The site on this anti-anti-sigma factor from Propionibacteriales posed a problem of mixed chemistry. Its helices carried leucines, which suit nonpolar partners, right beside arginines and glutamates, which are costly to bury without a countercharge or hydrogen bond. An adjoining loop added histidine and tryptophan rings. An antibody Fv had to accommodate all of these at once.

Target sequence: MRDVEVVDRGSHEIVVFLRGDIDDAMEHDLRAALREIALLEEINDLDRVVVDARDVTTMGRAGLCFLLNLERYGEGRFEVDLSALSRPALRALERSHWHHLPVEA

Starting Fv: VH: QVQLVQSGAEVKKPGASVKVSCKVSGYTSIVYTIHWVRQAPGKGLEWMGGFFRADGEAIYAQKFQGRVTMTEDTSTDTAYMELSSLRSEDTAVYYCATMPPRLSPPKYGNPWGRGTLVTVSS VL: QSALTQPPSASGSPGQSVTISCTGTSSDIGGNDDVSWYQQHPGKAPKLMIYEVSRRPSGVPDRFSGSKSGNTASLTVSGLQAEDEADYYCSSVDIEEESLVFGTGTKVTVL

This is the structural model for those sequences.
Amino acid sequence: MRDVEVVDRGSHEIVVFLRGDIDDAMEHDLRAALREIALLEEINDLDRVVVDARDVTTMGRAGLCFLLNLERYGEGRFEVDLSALSRPALRALERSHWHHLPVEA
Amino acid sequence: QVQLVQSGAEVKKPGASVKVSCKVSGYTSIVYTIHWVRQAPGKGLEWMGGFFRADGEAIYAQKFQGRVTMTEDTSTDTAYMELSSLRSEDTAVYYCATMPPRLSPPKYGNPWGRGTLVTVSS
Amino acid sequence: QSALTQPPSASGSPGQSVTISCTGTSSDIGGNDDVSWYQQHPGKAPKLMIYEVSRRPSGVPDRFSGSKSGNTASLTVSGLQAEDEADYYCSSVDIEEESLVFGTGTKVTVL
């Protein structure tokens, strides 16, 4: 299973759900999610984006790039909350220094 | 914020071992690794290794492989670095430091402990 | 053990600029953007001044700037002030060896 879902919770908050195997096959879906968040920010002036990754079974380079681009886009706009991560997602984040992670503008 | 409190200074004889502690306090939801860096008097910073909290694995600098062990006691949020077969050239200040995920260094900071002086003398 | 090469010292008068080089290899400085600079005053723990080649953490003045070209990173301290007198260390990661590498250190003196 691999899934990314953007849910507007109101009150200037979005939740992004990541589920299953977040690998390079999801690159297009992750880009679409980031564009959706950017559109919602333009419309609603978000305060917070929560990443709910409790159901992630693996996280590869594409998932890490998504998180990096989300954090960079959020600078000066909203807070990114990474407190809801599965152990596999945490494992990948702890090793993020050893990935080549290109950033989109 | 994450704070790192290290154990006190130690004096050891050559051939002994030392175990330095590093108590981590602050937000438990912050993703970070604990790294150990030493600095001999008048010398530069030298990375010794790091401990990955999610799976309990460590990675060691080649120079220290076989002499160093890095662990964590999750019940007390305390990291440990043990260095064995001490020599006089192991005299140094030993720091623990967090390394936040590459994604968010400014958000989480990069706190270092104050350092633990280990003196090895005969 | 491989260290990144820095000049042992650099100096400038108040208001001038100082640039410190940090030379590595294609597996560290040349191979990724995970390049940092630390400032260390005597008796203190290092403080992060620059990360990801050129980014400043909150609270670091904009007179500290970083760049890289090929296998060499550079830290420039402009508008030198007395409190800038310290030791400066670069760091990078070696993706192939999965290790952290510090530079040899540079003592900056404000004349």

All structures and outcomes here were predicted by computer, and none was measured in an experiment. Each mutant was compared with the parent, the best design up to that point. Numbering runs sequentially along each chain rather than following an antibody scheme. Binder residues are marked VH or VL, and all others belong to the target.

## VH D55H

With VH D55H, predicted affinity fell far below that of the starting design. The aspartate, in CDR-H2, had formed salt bridges with target R91 and R95, despite lying near the like-charged E94. A mostly neutral histidine would be a poor partner for two arginines, which probably explains the loss, although the mutant could not be modelled reliably enough to show its contacts. The aspartate stayed.

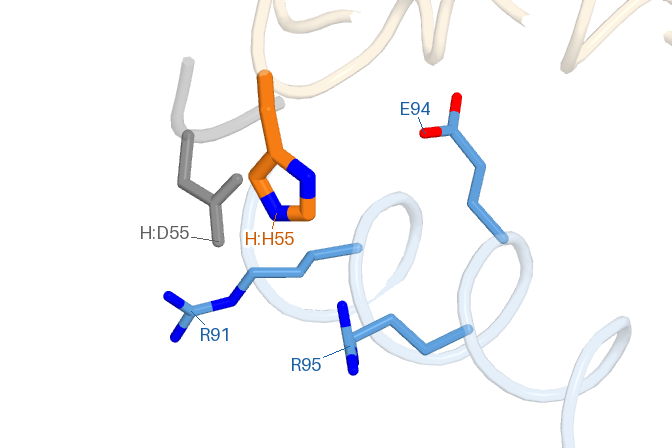
VH D55H beside target R91, E94 and R95, with the old side chain in gray, the new one in orange and target residues in blue. Here and below, any dashes link polar atoms that lie close in one sampled model; the text counts only contacts that most of the models share.

## VH A54T

VH A54T came out as a gain in predicted binding. The alanine, also in CDR-H2, had rested against target L90 and R91 and made backbone hydrogen bonds to R87 and E94. Threonine kept these, packed against E94 and gave it a further hydrogen bond. A small hydroxyl group suits a neighboring carboxylate, though contacts also shifted elsewhere, with VL I95 reaching target H100. This mutant became the parent.

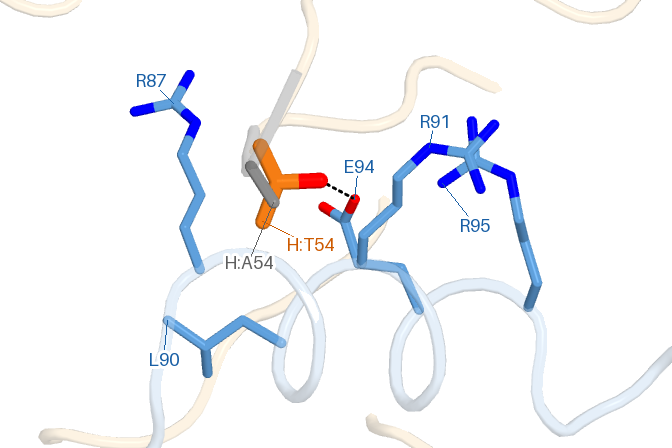
VH A54T with target R87, L90, R91, E94 and R95.

## VH L103V

The VH L103V mutant was expected to bind more strongly than the parent. In CDR-H3, the leucine had lain against target L67, L68 and L93, and the shorter valine reached all three. A backbone hydrogen bond to target R72 disappeared, as did the salt bridge from VH K107 to target E71. Valine may have fitted the leucine patch more comfortably, but the contacts offered no clear reason for the gain. It was carried forward.

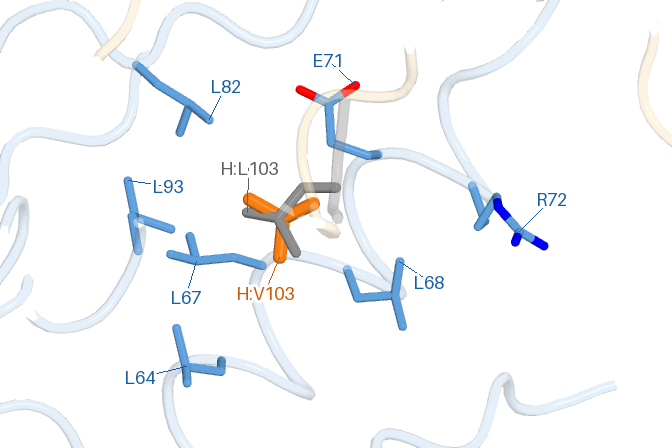
VH L103V with target L64, L67, L68 and L93, and nearby E71 and R72.

## VH R102Q

Adopting VH R102Q would have weakened the predicted hold on the target. The CDR-H3 arginine had packed against target S96, H97 and L101, with backbone hydrogen bonds to the first two, while sitting near the positive R72. Glutamine kept those contacts and removed the like-charge pairing, yet relieving it brought no net benefit. Perhaps the larger, flat-ended arginine covered this surface better. VL I95 also lost touch with target H99, and the parent was kept.

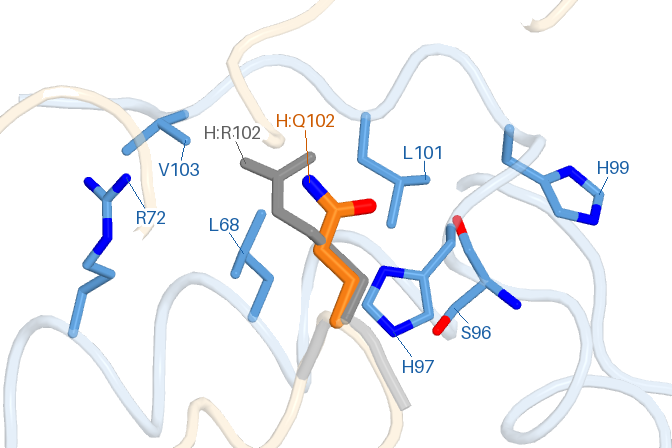
VH R102Q with target R72, S96, H97 and L101.

## VL E52M

Predicted affinity was reduced by VL E52M. The glutamate, in CDR-L2, had both packed against target R72 and formed a salt bridge with it, whereas methionine only grazed it. VH R102 gained hydrogen bonds to the backbone of target H99 and L101, but these apparently did not make up for leaving R72 without its countercharge. The replacement was dropped.

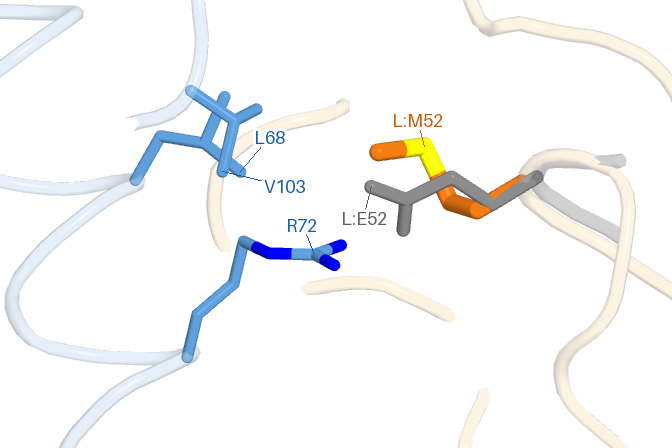
VL E52M with target L68, R72 and V103.

## VH T54A

The reversion VH T54A made no appreciable change in predicted binding. Alanine gave up threonine's extra hydrogen bond to target E94 and its contacts with R87, but kept the backbone bond to E94 and packed on L90 and R91. Threonine's earlier advantage therefore did not reappear once VH V103 was present, a caution against crediting one hydrogen bond with a fixed value. The parent kept threonine.

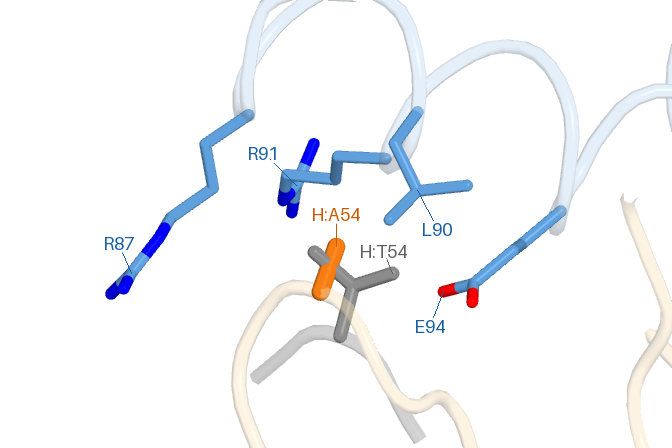
VH T54A with target R87, L90, R91 and E94.

## VL V93I

With VL V93I, modelled affinity roughly matched the parent's. Valine in CDR-L3 had lain against the rings of target H97 and W98, and isoleucine did the same. Its extra carbon found no new partner, suggesting that valine already supplied the useful nonpolar surface. Valine was retained.

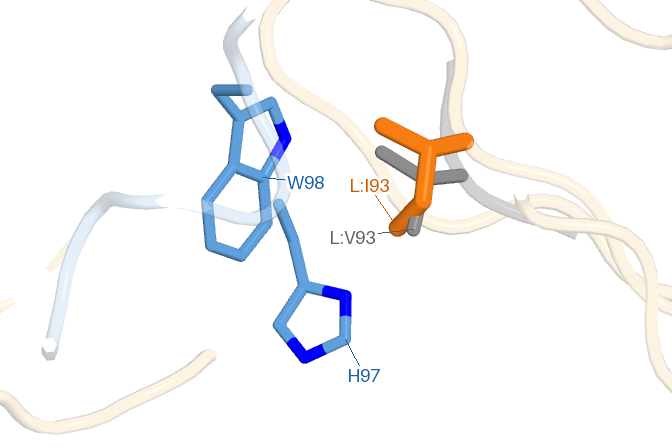
VL V93I with target H97 and W98.

## VL D34N and VL S99Y

Together, VL D34N and VL S99Y amounted to a loss in predicted binding. The CDR-L1 aspartate had packed against target H97 and hydrogen bonded to it, and asparagine did both while adding a bond to its backbone. In CDR-L3, tyrosine merely brushed target W98, as serine had. Meanwhile, VL I95 lost its packing on target H99 and H100. Removing a charge beside the histidine or adding bulk to CDR-L3 could each have been responsible, and neither replacement was kept.

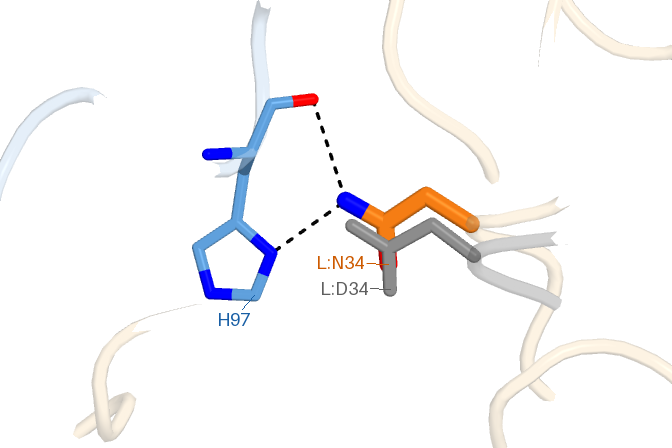
VL D34N with target H97.

## VH M99S

For VH M99S, binding was expected to be weaker than the parent's. Methionine in CDR-H3 had packed against target H97, which the short serine scarcely reached. VH T33 also lost contact with target E94. The long, flexible side chain probably helped to enclose the histidine ring, and it remained in the parent.

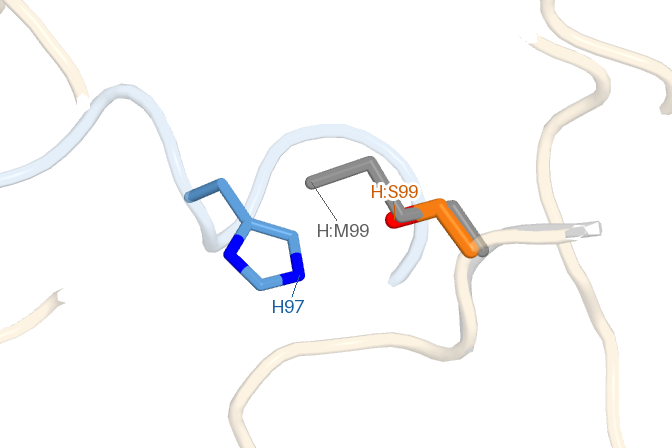
VH M99S with target H97.

## VH T54E and VL R55A

With VH T54E and VL R55A, the target was predicted to be held far more weakly. Glutamate gained a salt bridge to target R87, but lost threonine's extra hydrogen bond to E94 and brought a negative charge close to that acid. In CDR-L2, alanine made no lasting target contact, whereas the arginine had packed on R72 and formed a salt bridge with E75. The damage could not be assigned to either replacement, but a new salt bridge was clearly no guarantee of improvement. Both were discarded.

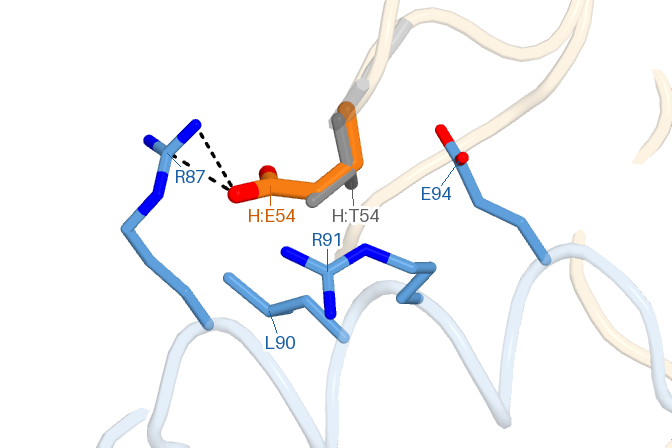
VH T54E with target R87, L90, R91 and E94.

## VH E57D

Predicted affinity was essentially unaltered by VH E57D. Both the glutamate and the shorter aspartate formed a salt bridge from CDR-H2 to target R95, whose flexible side chain could presumably adjust to either length. The parent kept glutamate.

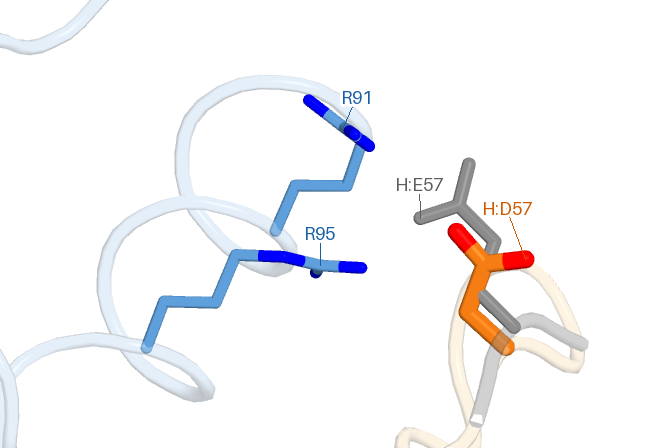
VH E57D with target R91 and R95.

## VH I59T

VH I59T gave about the same predicted binding as the parent. Isoleucine in CDR-H2 had packed against target W98, while threonine made no consistent contact with the target. That packing seemed dispensable, perhaps because other residues, including VH F52 and VL V93, also lay against the tryptophan. With nothing gained, isoleucine stayed.

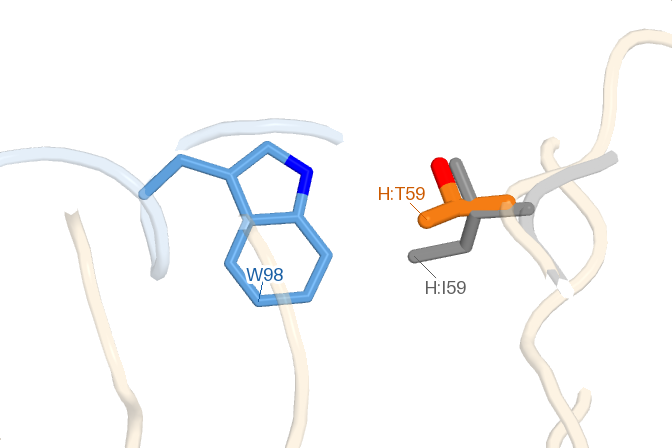
VH I59T with target W98.

## VH R102Y and VH S104L

Combining VH R102Y and VH S104L raised predicted affinity above the parent's. Tyrosine preserved the arginine's contacts with target S96, H97 and L101 and removed the positive charge near R72. It also added packing on L68 and a backbone hydrogen bond to R72. Leucine settled against target L82, where serine had only skimmed E71 and L82, and neighboring VH P105 now packed on R72. CDR-H3 thus presented more nonpolar surface to the target's leucines, a plausible source of the gain, though the two replacements' shares could not be separated. Both entered the parent.

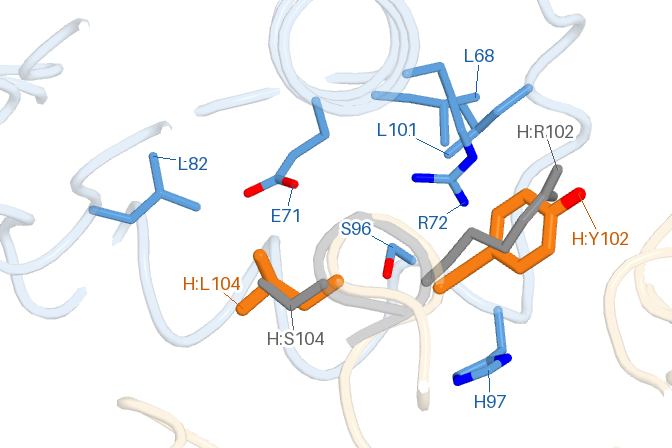
VH R102Y and VH S104L with target L68, R72, L82, S96, H97 and L101.

## VH Y102L

VH Y102L proved a large loss in predicted binding. Leucine retained the backbone hydrogen bonds and the packing on target S96, H97 and L101, but did not reach L68. Elsewhere, VH V31 and VH T54 stopped packing on target E94. Nonpolar character alone was evidently insufficient. Since glutamine had also fallen short of arginine, the position seemed to favor a long side chain with a broad, flat end. Tyrosine was kept.

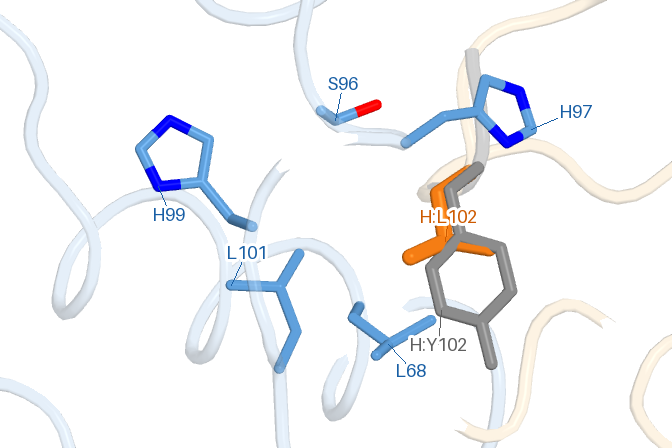
VH Y102L with target L68, S96, H97 and L101.

## VH P105D

The VH P105D mutant was expected to bind more weakly than the parent. Proline had packed against target R72. Aspartate lost that contact and, instead of pairing with the arginine, lay near the negative E75. Charge repulsion was a likely cause, possibly compounded by the loss of proline's rigidity in CDR-H3. The replacement was rejected.

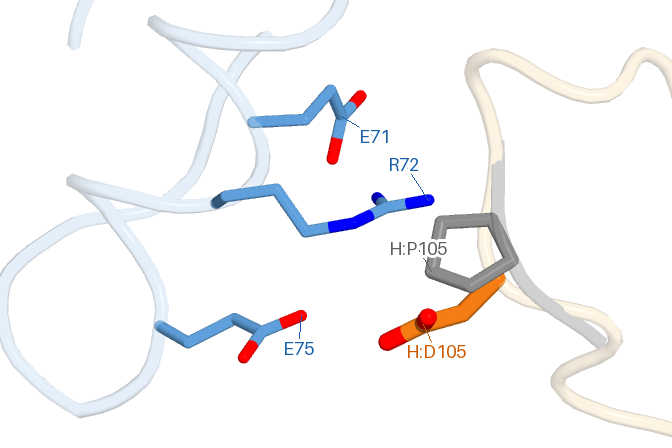
VH P105D with target E71, R72 and E75.

## VL R55K

With VL R55K, the target was predicted to be held about equally tightly. Lysine reproduced both the arginine's salt bridge to target E75 and its proximity to the like-charged R72. Either basic side chain seemed able to serve the glutamate, so the parent was left unchanged.

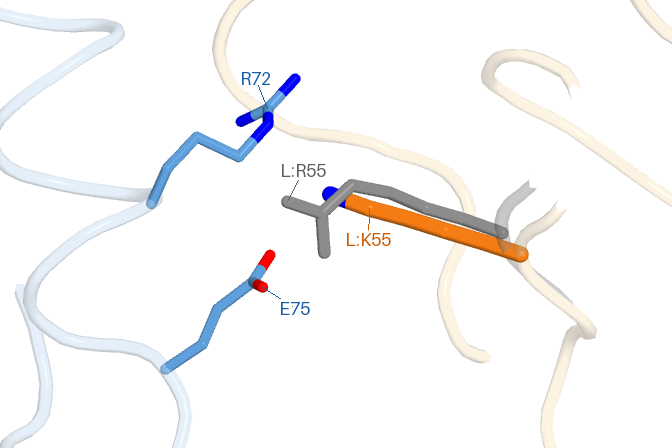
VL R55K with target R72 and E75.

## What the target wanted

The best design carried VH A54T, VH R102Y, VH L103V and VH S104L. It was predicted to bind far better than the starting Fv, and its interface was modelled with confidence.

Final Fv: VH: QVQLVQSGAEVKKPGASVKVSCKVSGYTSIVYTIHWVRQAPGKGLEWMGGFFRTDGEAIYAQKFQGRVTMTEDTSTDTAYMELSSLRSEDTAVYYCATMPPYVLPPKYGNPWGRGTLVTVSS VL: QSALTQPPSASGSPGQSVTISCTGTSSDIGGNDDVSWYQQHPGKAPKLMIYEVSRRPSGVPDRFSGSKSGNTASLTVSGLQAEDEADYYCSSVDIEEESLVFGTGTKVTVL

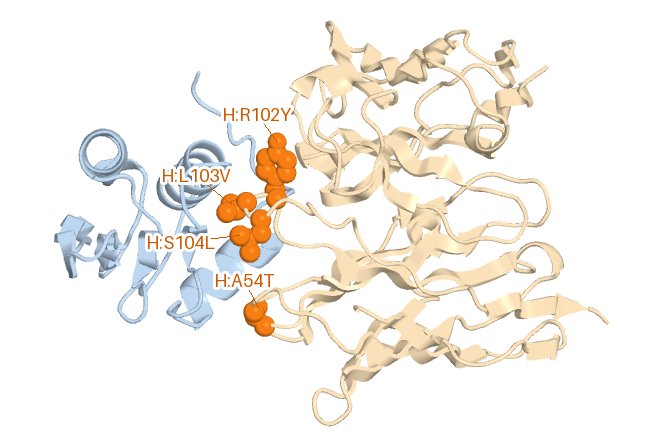
The final complex, with the target in pale blue, the binder in pale orange and side chains that differ from the start as orange spheres.

The predictions favored a largely nonpolar CDR-H3 against the target's leucines. Tyrosine at VH 102 spanned target L68 and the loop around H97, compact valine at VH 103 met L67, L68 and L93, and leucine at VH 104, tested only alongside the tyrosine, covered L82. VH M99 against target H97 and VH P105 against R72 were both worth preserving.

Around this core, the predictions favored complementary charges, especially an acid at VH 55 for target R91 and R95 and another at VL 52 for R72. VH 54 accepted threonine or alanine, and conservative changes at VH 57, VL 55 and VL 93 made little difference, as did giving up the VH 59 contact. The changes to avoid were neutralizing those two key acids, shortening VH 99 or VH 102, and placing an acid at VH 105, near target E75.